Q: What surface does the binder cover on this target, a bacterial DUF5655 domain-containing protein?

The target sequence is: MPTASNKMIGDFSGKPASAAMYTAIESYVMSLGAVTKHLTAQVSFSVNRKFLWVWAYEKTADGTLFLNVRLDRSMEDPHFHRVDQVSANRWNHHVVVKTMEAAESGWLRDLIRAGHEFAAQ

The starting nanobody is: EVQLVESGGGLVQPGGSLRLSCTTSTSLSSIFVVGWYRQAPGKQRELVASILNFGDTHYADSMKGRFTISRDNARNTVFLEMNNLTTEDTAVYYCNAVVITLDLIEEEYWGQGTQVTVSS

Modelled complex:
């Protein structure tokens, strides 16, 4: 197991459903190749640049997981709870995941793969 | 930087009600979560309720059914409605905001607090 920050440990403490969803997402992300995992206040993933952030929030109920996927374009989709422009060519796409079905969904995997392709450029 | 101003505290009899307000200096939609915490004398600060920017709420188990958190985006204000108050609810109540920056850094801000006193 990689060493987690005290913040990250606290955020997942007592949250087995969130941890299970995280593990499923991590497994998929790492399968895409050339991915580096970073353990800071959130877990993040990079190739040549960071593209995915994953975190739980300590003050929410178990079974909620927060993601941000960075792309070089904005997307509109009902699954995003927020899309923010970071700079001229960078957008953050925030997703709230509340079920294992969503965590393993083709839609989320396609989004993560798009982030991976962006990060590999 | 987010500034938070609490109001609505005061003295109330047991069984009474109060509505606390927390007005934020920035848009509520830009704040990841707003929470109400309280601290009674000699006790640790504890979460009372929180509301996420997409509307989901969370309550500490001891407050369920008596307290309601809500938000008014037009006025940048989060409310805590407290009903059926007892002397054990006497505390300073603090508003807290967590902002997640575009670089995914969590920034935490606190208000100065408002006193709630429940006494006969």
């Amino acid at each position: 197991m990689p060493t987690a920050s005290n913040k990250m440990i606290g955020d997942f403490s007592g949250k087995p459903a969130s941890a299970a969803m995280y593990t499923a997402i991590e497994s998929y992300v790492m399968s895409l190749g050339a991915v580096t995992k970073h353990l800071t206040a959130q877990v993040s993933f990079s190739v040549n640049r960071k593209f995915l952030w994953v975190w739980a929030y300590e003050k929410t109920a178990d079974g909620t997981l927060f993601l941000n996927v960075r792309l070089d374009r904005s997307m509109e989709d009902p699954h995003f709870h927020r899309v923010d422009q970071v700079s001229a060519n960078r957008w953050n796409h925030h997703v709230v995941v509340k079920t294992m079905e969503a965590a393993e969904s083709g839609w989320l995997r396609d989004l993560i793969r798009a982030g991976h392709e962006f990060a590999a450029q | 930087e987010v500034q938070l101003v609490e109001s609505g505290g005061g003295l109330v009899q047991p069984g009474g009600s109060l509505r606390l307000s927390c007005t934020t200096s920035t848009s509520l939609s830009s704040i990841f979560v707003v929470g109400w915490y309280r601290q009674a004398p000699g006790k640790q600060r504890e979460l009372v309720a929180s509301i996420l920017n997409f509307g989901d709420t969370h309550y500490a188990d001891s407050m369920k059914g008596r307290f309601t958190i809500s938000r008014d985006n037009a006025r940048n204000t989060v409310f805590l409605e407290m009903n059926n108050l007892t002397t054990e609810d006497t505390a300073v109540y603090y508003c807290n905001a967590v902002v997640i920056t575009l670089d995914l850094i969590e920034e935490e801000y606190w208000g100065q607090g408002t006193q709630v006193t429940v006494s006969s």

A: Mostly beta strands, with adjoining loops and the edge of a helix. The target offers aromatic side chains such as Trp55, Tyr57 and Phe66 among charged ones such as Lys7, Asp84 and Lys98. Numbering is sequential along each chain, rather than following an antibody scheme. Every structure and binding outcome here is a prediction, with no affinity measurement behind it.

Q: Each mutant is compared with the parent, the best design so far. What does p.Leu102Arg do in the binder's CDR3?

A: Computed binding goes down sharply. Leu102 rests against target Asp84 and Val86, while its backbone hydrogen-bonds to Arg70 and Asn92. The arginine mutant has no reliable placement on the target, so its contacts are unknown. A long, charged side chain may be hard to accommodate here.

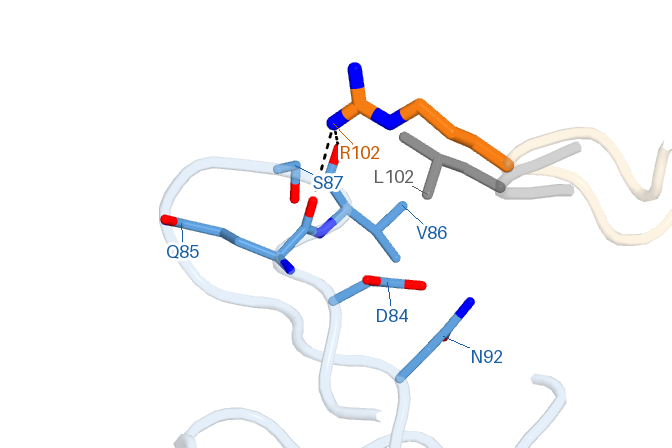
The p.Leu102Arg site near target Asp84, Val86 and Asn92, with the old side chain gray, the new one orange and target residues blue. Only one of the repeated predictions is pictured each time, with dashes for its possible hydrogen bonds; the discussion ignores those that don't recur across predictions.

Q: What about p.Ser50Asp in CDR2 with p.Leu104Ser in CDR3?

A: The pair is expected to hurt. Binder Ser50 only grazes target Lys59, while Leu104 lies against Trp53 and Trp55 and makes a backbone hydrogen bond to Gln42. The mutant's binding position is uncertain. Losing hydrophobic cover for the tryptophans could matter, but so could the added charge.

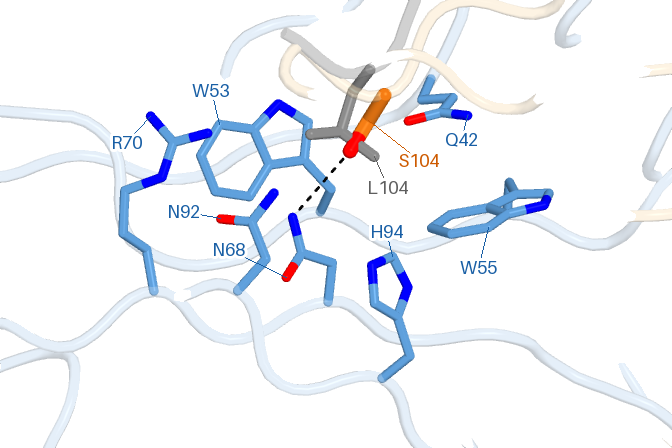
The p.Leu104Ser site with target Gln42, Trp53 and Trp55.

Q: And p.Ser50Tyr alone?

A: Computed binding drops. The serine's light touch on target Lys59 gives way to a complex too uncertain to interpret. Perhaps there is too little room for a ring.

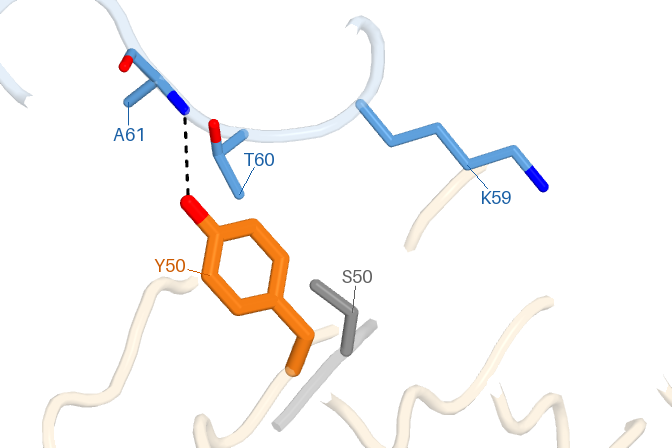
The p.Ser50Tyr site with target Lys59, Thr60 and Ala61.

Q: How does p.Glu106Gln in CDR3 fare?

A: Computed binding goes up, and this mutant becomes the parent. Glu106 forms a salt bridge with target Lys7 but also sits near the like charge of Asp11. Neutral glutamine just brushes Lys7, Gln42 and Trp55. Relieving the repulsion plausibly outweighs losing the salt bridge.

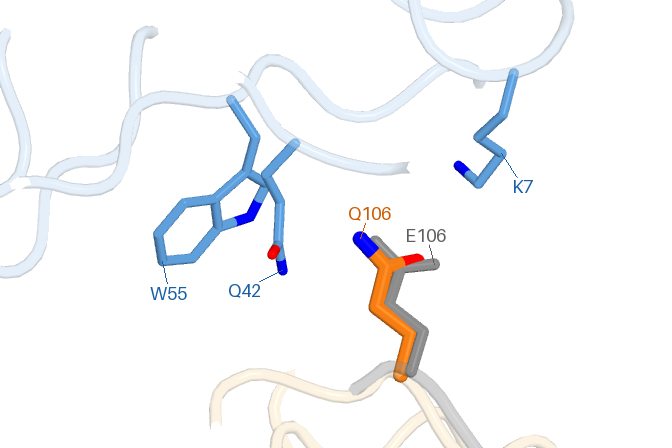
The p.Glu106Gln site with target Lys7, Gln42 and Trp55.

Q: What happens with p.Asn53Ser in CDR2?

A: It is expected to help, and is carried forward. Asparagine and serine both hydrogen-bond to target His81, so the contacts don't explain the gain.

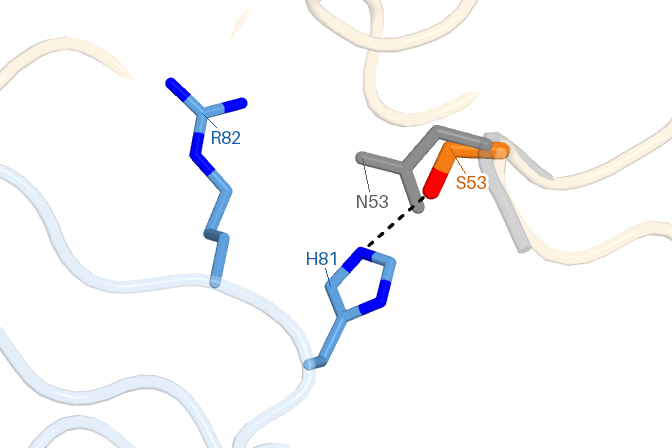
The p.Asn53Ser site with target His81 and Arg82.

Q: What of p.Leu52Ile with p.Asp56Ser, both in CDR2?

A: Computed binding falls a long way. Leu52 touches target Thr60 and Phe66, whereas isoleucine keeps only Phe66. The salt bridge from Asp56 to target Lys98 becomes a hydrogen bond from serine. Elsewhere, binder Leu102 loses Val86, and Gln106 loses a hydrogen bond it makes to Lys7 in the parent. Both mutations give something up, and their shares cannot be separated.

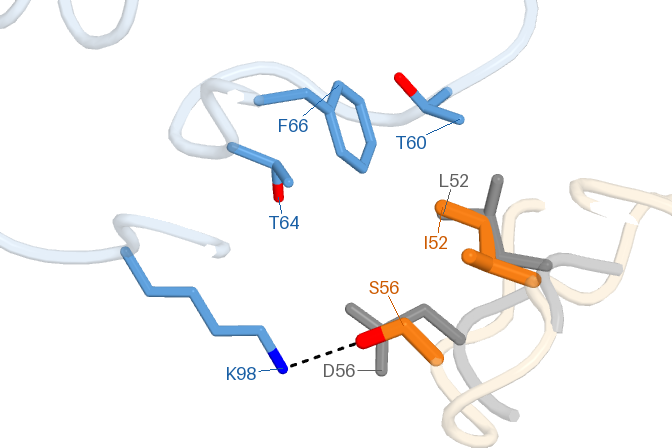
The p.Leu52Ile and p.Asp56Ser sites with target Thr60, Phe66 and Lys98.

Q: What does p.Leu102Glu do?

A: It is expected to hurt badly. Glutamate keeps the backbone bonds to target Arg70 and Asn92 and the contact with Val86, but loses Asp84. Binder His58 also loses Thr60. Repulsion from Asp84 is possible, though arginine's result suggests that this site suits neither charge.

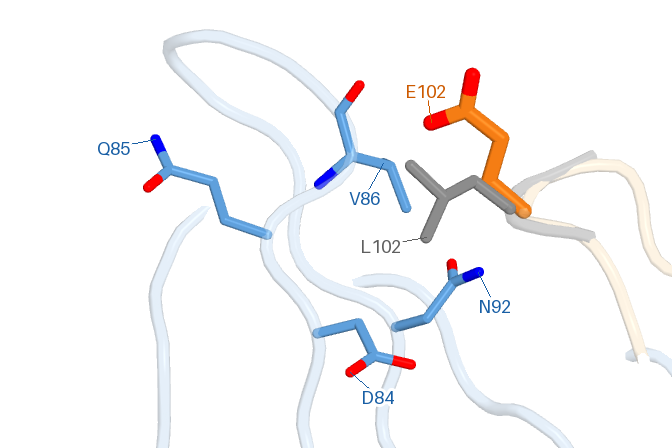
The p.Leu102Glu site with target Asp84, Val86 and Asn92.

Q: And p.Val33Ile in CDR1?

A: Computed binding rises, giving a new parent. Both side chains sit against target Tyr57, and in the mutant binder His58 also reaches Ala61. The extra carbon may fit the ring more snugly or settle the neighbouring loop.

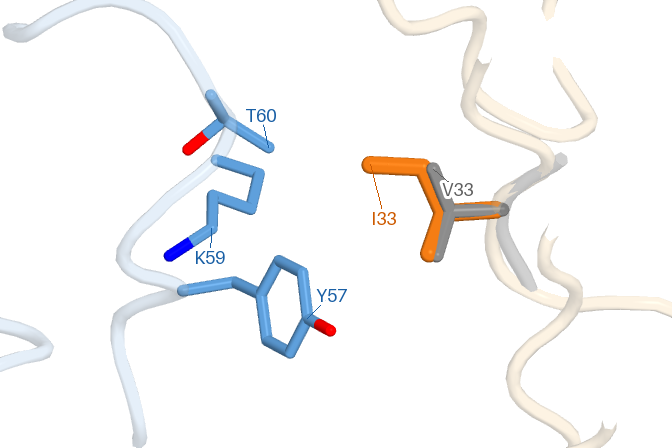
The p.Val33Ile site with target Tyr57, Lys59 and Thr60.

Q: How about p.Ser30Ala, also in CDR1?

A: Computed binding is essentially unchanged, so the parent stays. Serine only skims target Arg82, and alanine makes no lasting contact. The hydroxyl appears to contribute little.

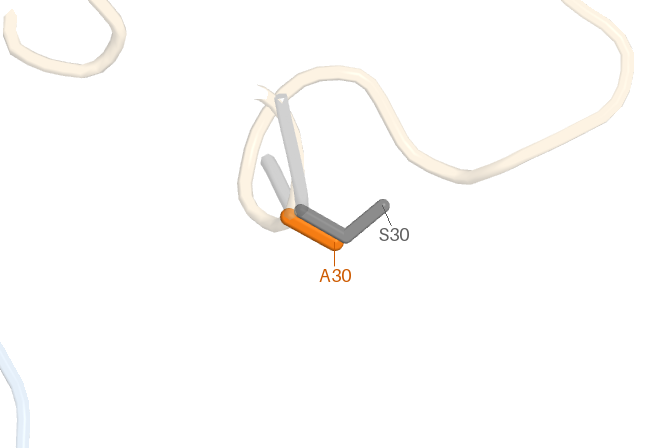
The p.Ser30Ala site, with no target residue near enough to be drawn.

Q: What comes of p.Leu102Pro?

A: Computed binding goes down. Proline retains the backbone bonds to target Arg70 and Asn92 and still meets Val86, but not Asp84. It is uncharged, yet its ring restricts the backbone, which may strain this loop.

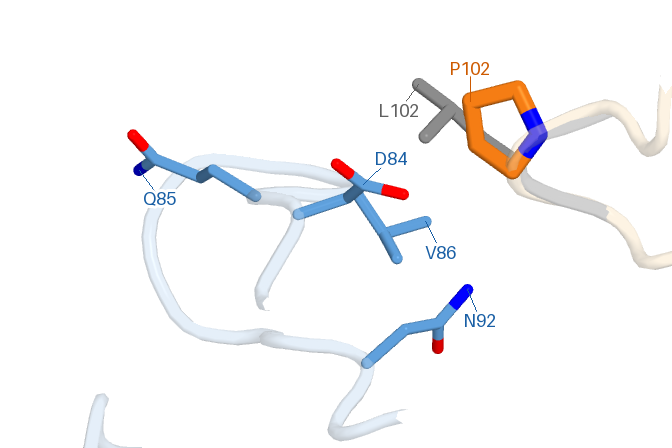
The p.Leu102Pro site with target Asp84, Val86 and Asn92.

Q: What about p.Phe54Ser in CDR2 with p.Leu102Val?

A: Together they are expected to hurt severely. Phe54 nestles among target Phe66, His81, Val96 and Lys98, while serine manages only a faint contact with His81. Val102 keeps the backbone bonds and Val86 but loses Asp84. This mutant alone cannot say which loss matters.

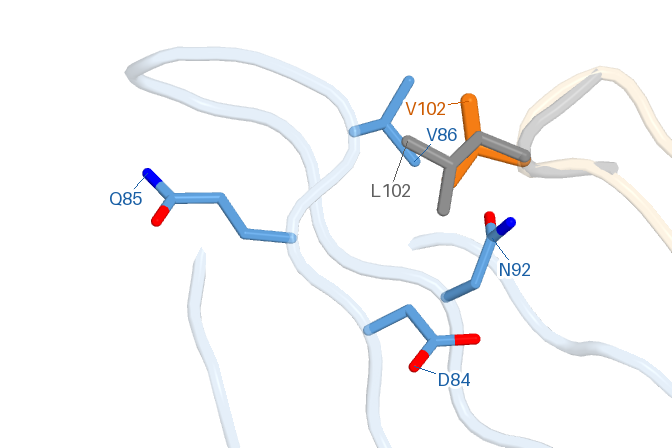
The p.Leu102Val site with target Asp84, Gln85, Val86 and Asn92.

Q: And p.Leu102Val by itself?

A: Computed binding holds about level, and the parent keeps leucine. Valine again retains the bonds to target Arg70 and Asn92 and the Val86 contact while losing Asp84. That points to p.Phe54Ser as the main cost in the pair, probably through the loss of its ring. It also means that losing Asp84 cannot alone explain the glutamate and proline results. Charge and backbone restriction are likelier causes.

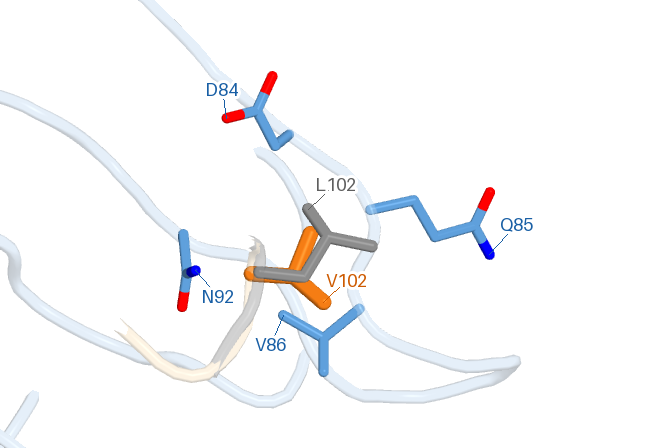
The p.Leu102Val site beside target Asp84, Val86 and Asn92.

Q: How does p.His58Tyr in CDR2 fare with p.Leu104Ile?

A: The combination is expected to help, and both mutations enter the parent. Tyr58, like histidine, lies along target Lys59, Thr60 and Ala61. Ile104 preserves leucine's backbone bond to Gln42 and its contacts with Trp53, Trp55 and Asn68. Binder Ile100 also regains a contact with Trp55 that the starting design has. A closer fit is plausible, but neither mutation can be credited alone.

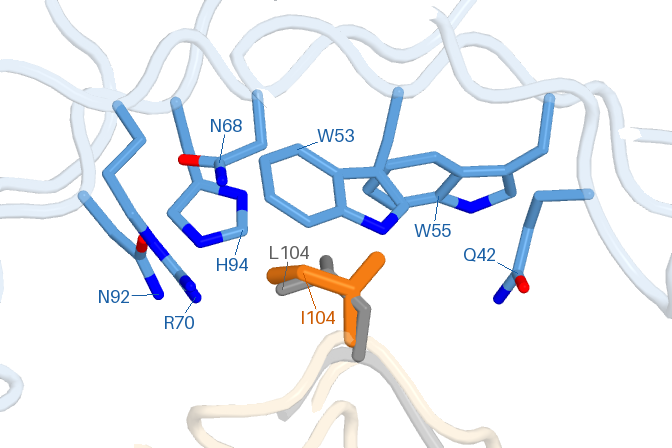
The p.Leu104Ile site with target Gln42, Trp53, Trp55 and Asn68.

Q: What does p.Ser53Asp do?

A: It sends computed binding down. Aspartate hydrogen-bonds to target His81 as serine does, and binder framework residue Tyr37 gains a contact with Lys59, so the contacts leave the drop unexplained. Partly burying a charge might be the cost.

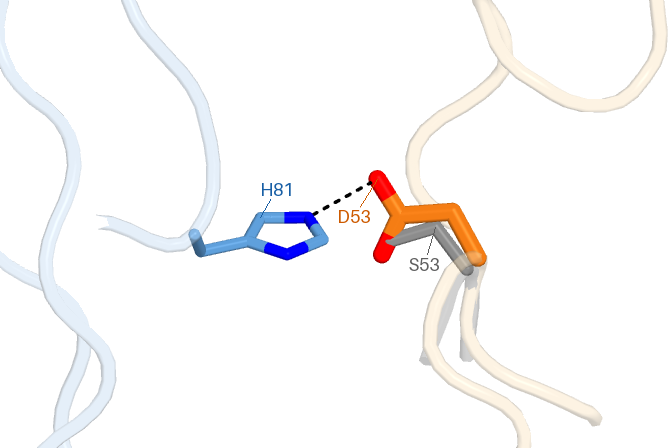
The p.Ser53Asp site with target His81.

Q: And p.Leu52Asp?

A: Computed binding goes down steeply. Leucine's contacts with target Thr60 and Phe66 disappear, aspartate finds no stable partner, and binder Phe54 loses Lys98. A short, charged side chain is probably a poor substitute for hydrocarbon beside an aromatic ring.

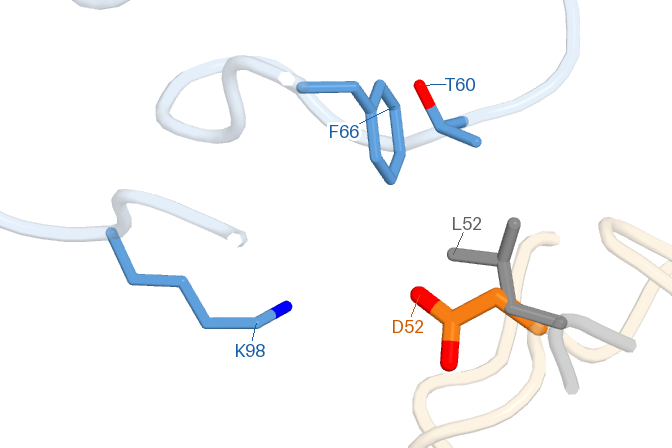
The p.Leu52Asp site with target Thr60, Phe66 and Lys98.

Q: Which design is best overall?

A: The one carrying p.Val33Ile, p.Asn53Ser, p.His58Tyr, p.Leu104Ile and p.Glu106Gln. Its computed binding is far above the starting design's, and its interface is predicted with confidence.

Its sequence is: EVQLVESGGGLVQPGGSLRLSCTTSTSLSSIFIVGWYRQAPGKQRELVASILSFGDTYYADSMKGRFTISRDNARNTVFLEMNNLTTEDTAVYYCNAVVITLDIIQEEYWGQGTQVTVSS

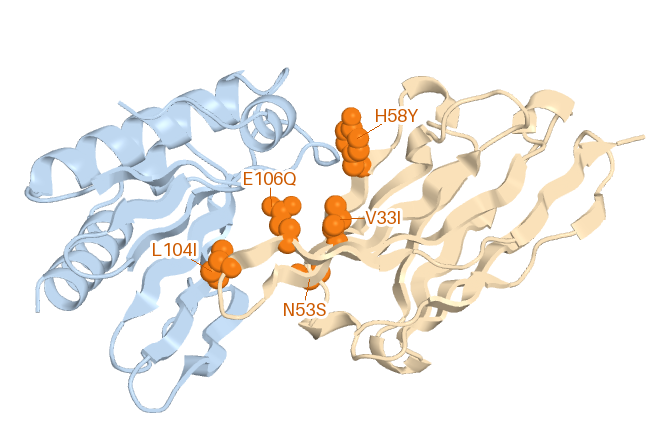
The whole final complex, with the target pale blue, the binder pale orange and side chains that differ from the start as orange spheres.

Q: What does this target want from a binder?

A: The predictions favor hydrophobic side chains over its aromatic surface. Binder Phe32 and Ile33 cover target Tyr57, Leu52 and Phe54 meet Phe66, and Ile100 and Ile104 lie against Trp55. Binder position 102 suits leucine or valine beside target Val86, with its backbone bonded to Arg70 and Asn92. Binder Tyr58 follows the target loop from Lys59 to Ala61, though its benefit is seen only together with Ile104.

Among polar positions, they favor binder Ser50 bonding to the backbone of target Lys59, Ser53 at His81, and neutral Gln106, which in the final design bonds to Lys7 and touches Tyr57. The salt bridge from binder Asp56 to target Lys98 looks worth keeping, although it is never tested alone.

They argue against either charge or proline at binder position 102, aspartate at 52 or 53, a bulky ring at 50, glutamate at 106, and shrinking Phe54 to serine.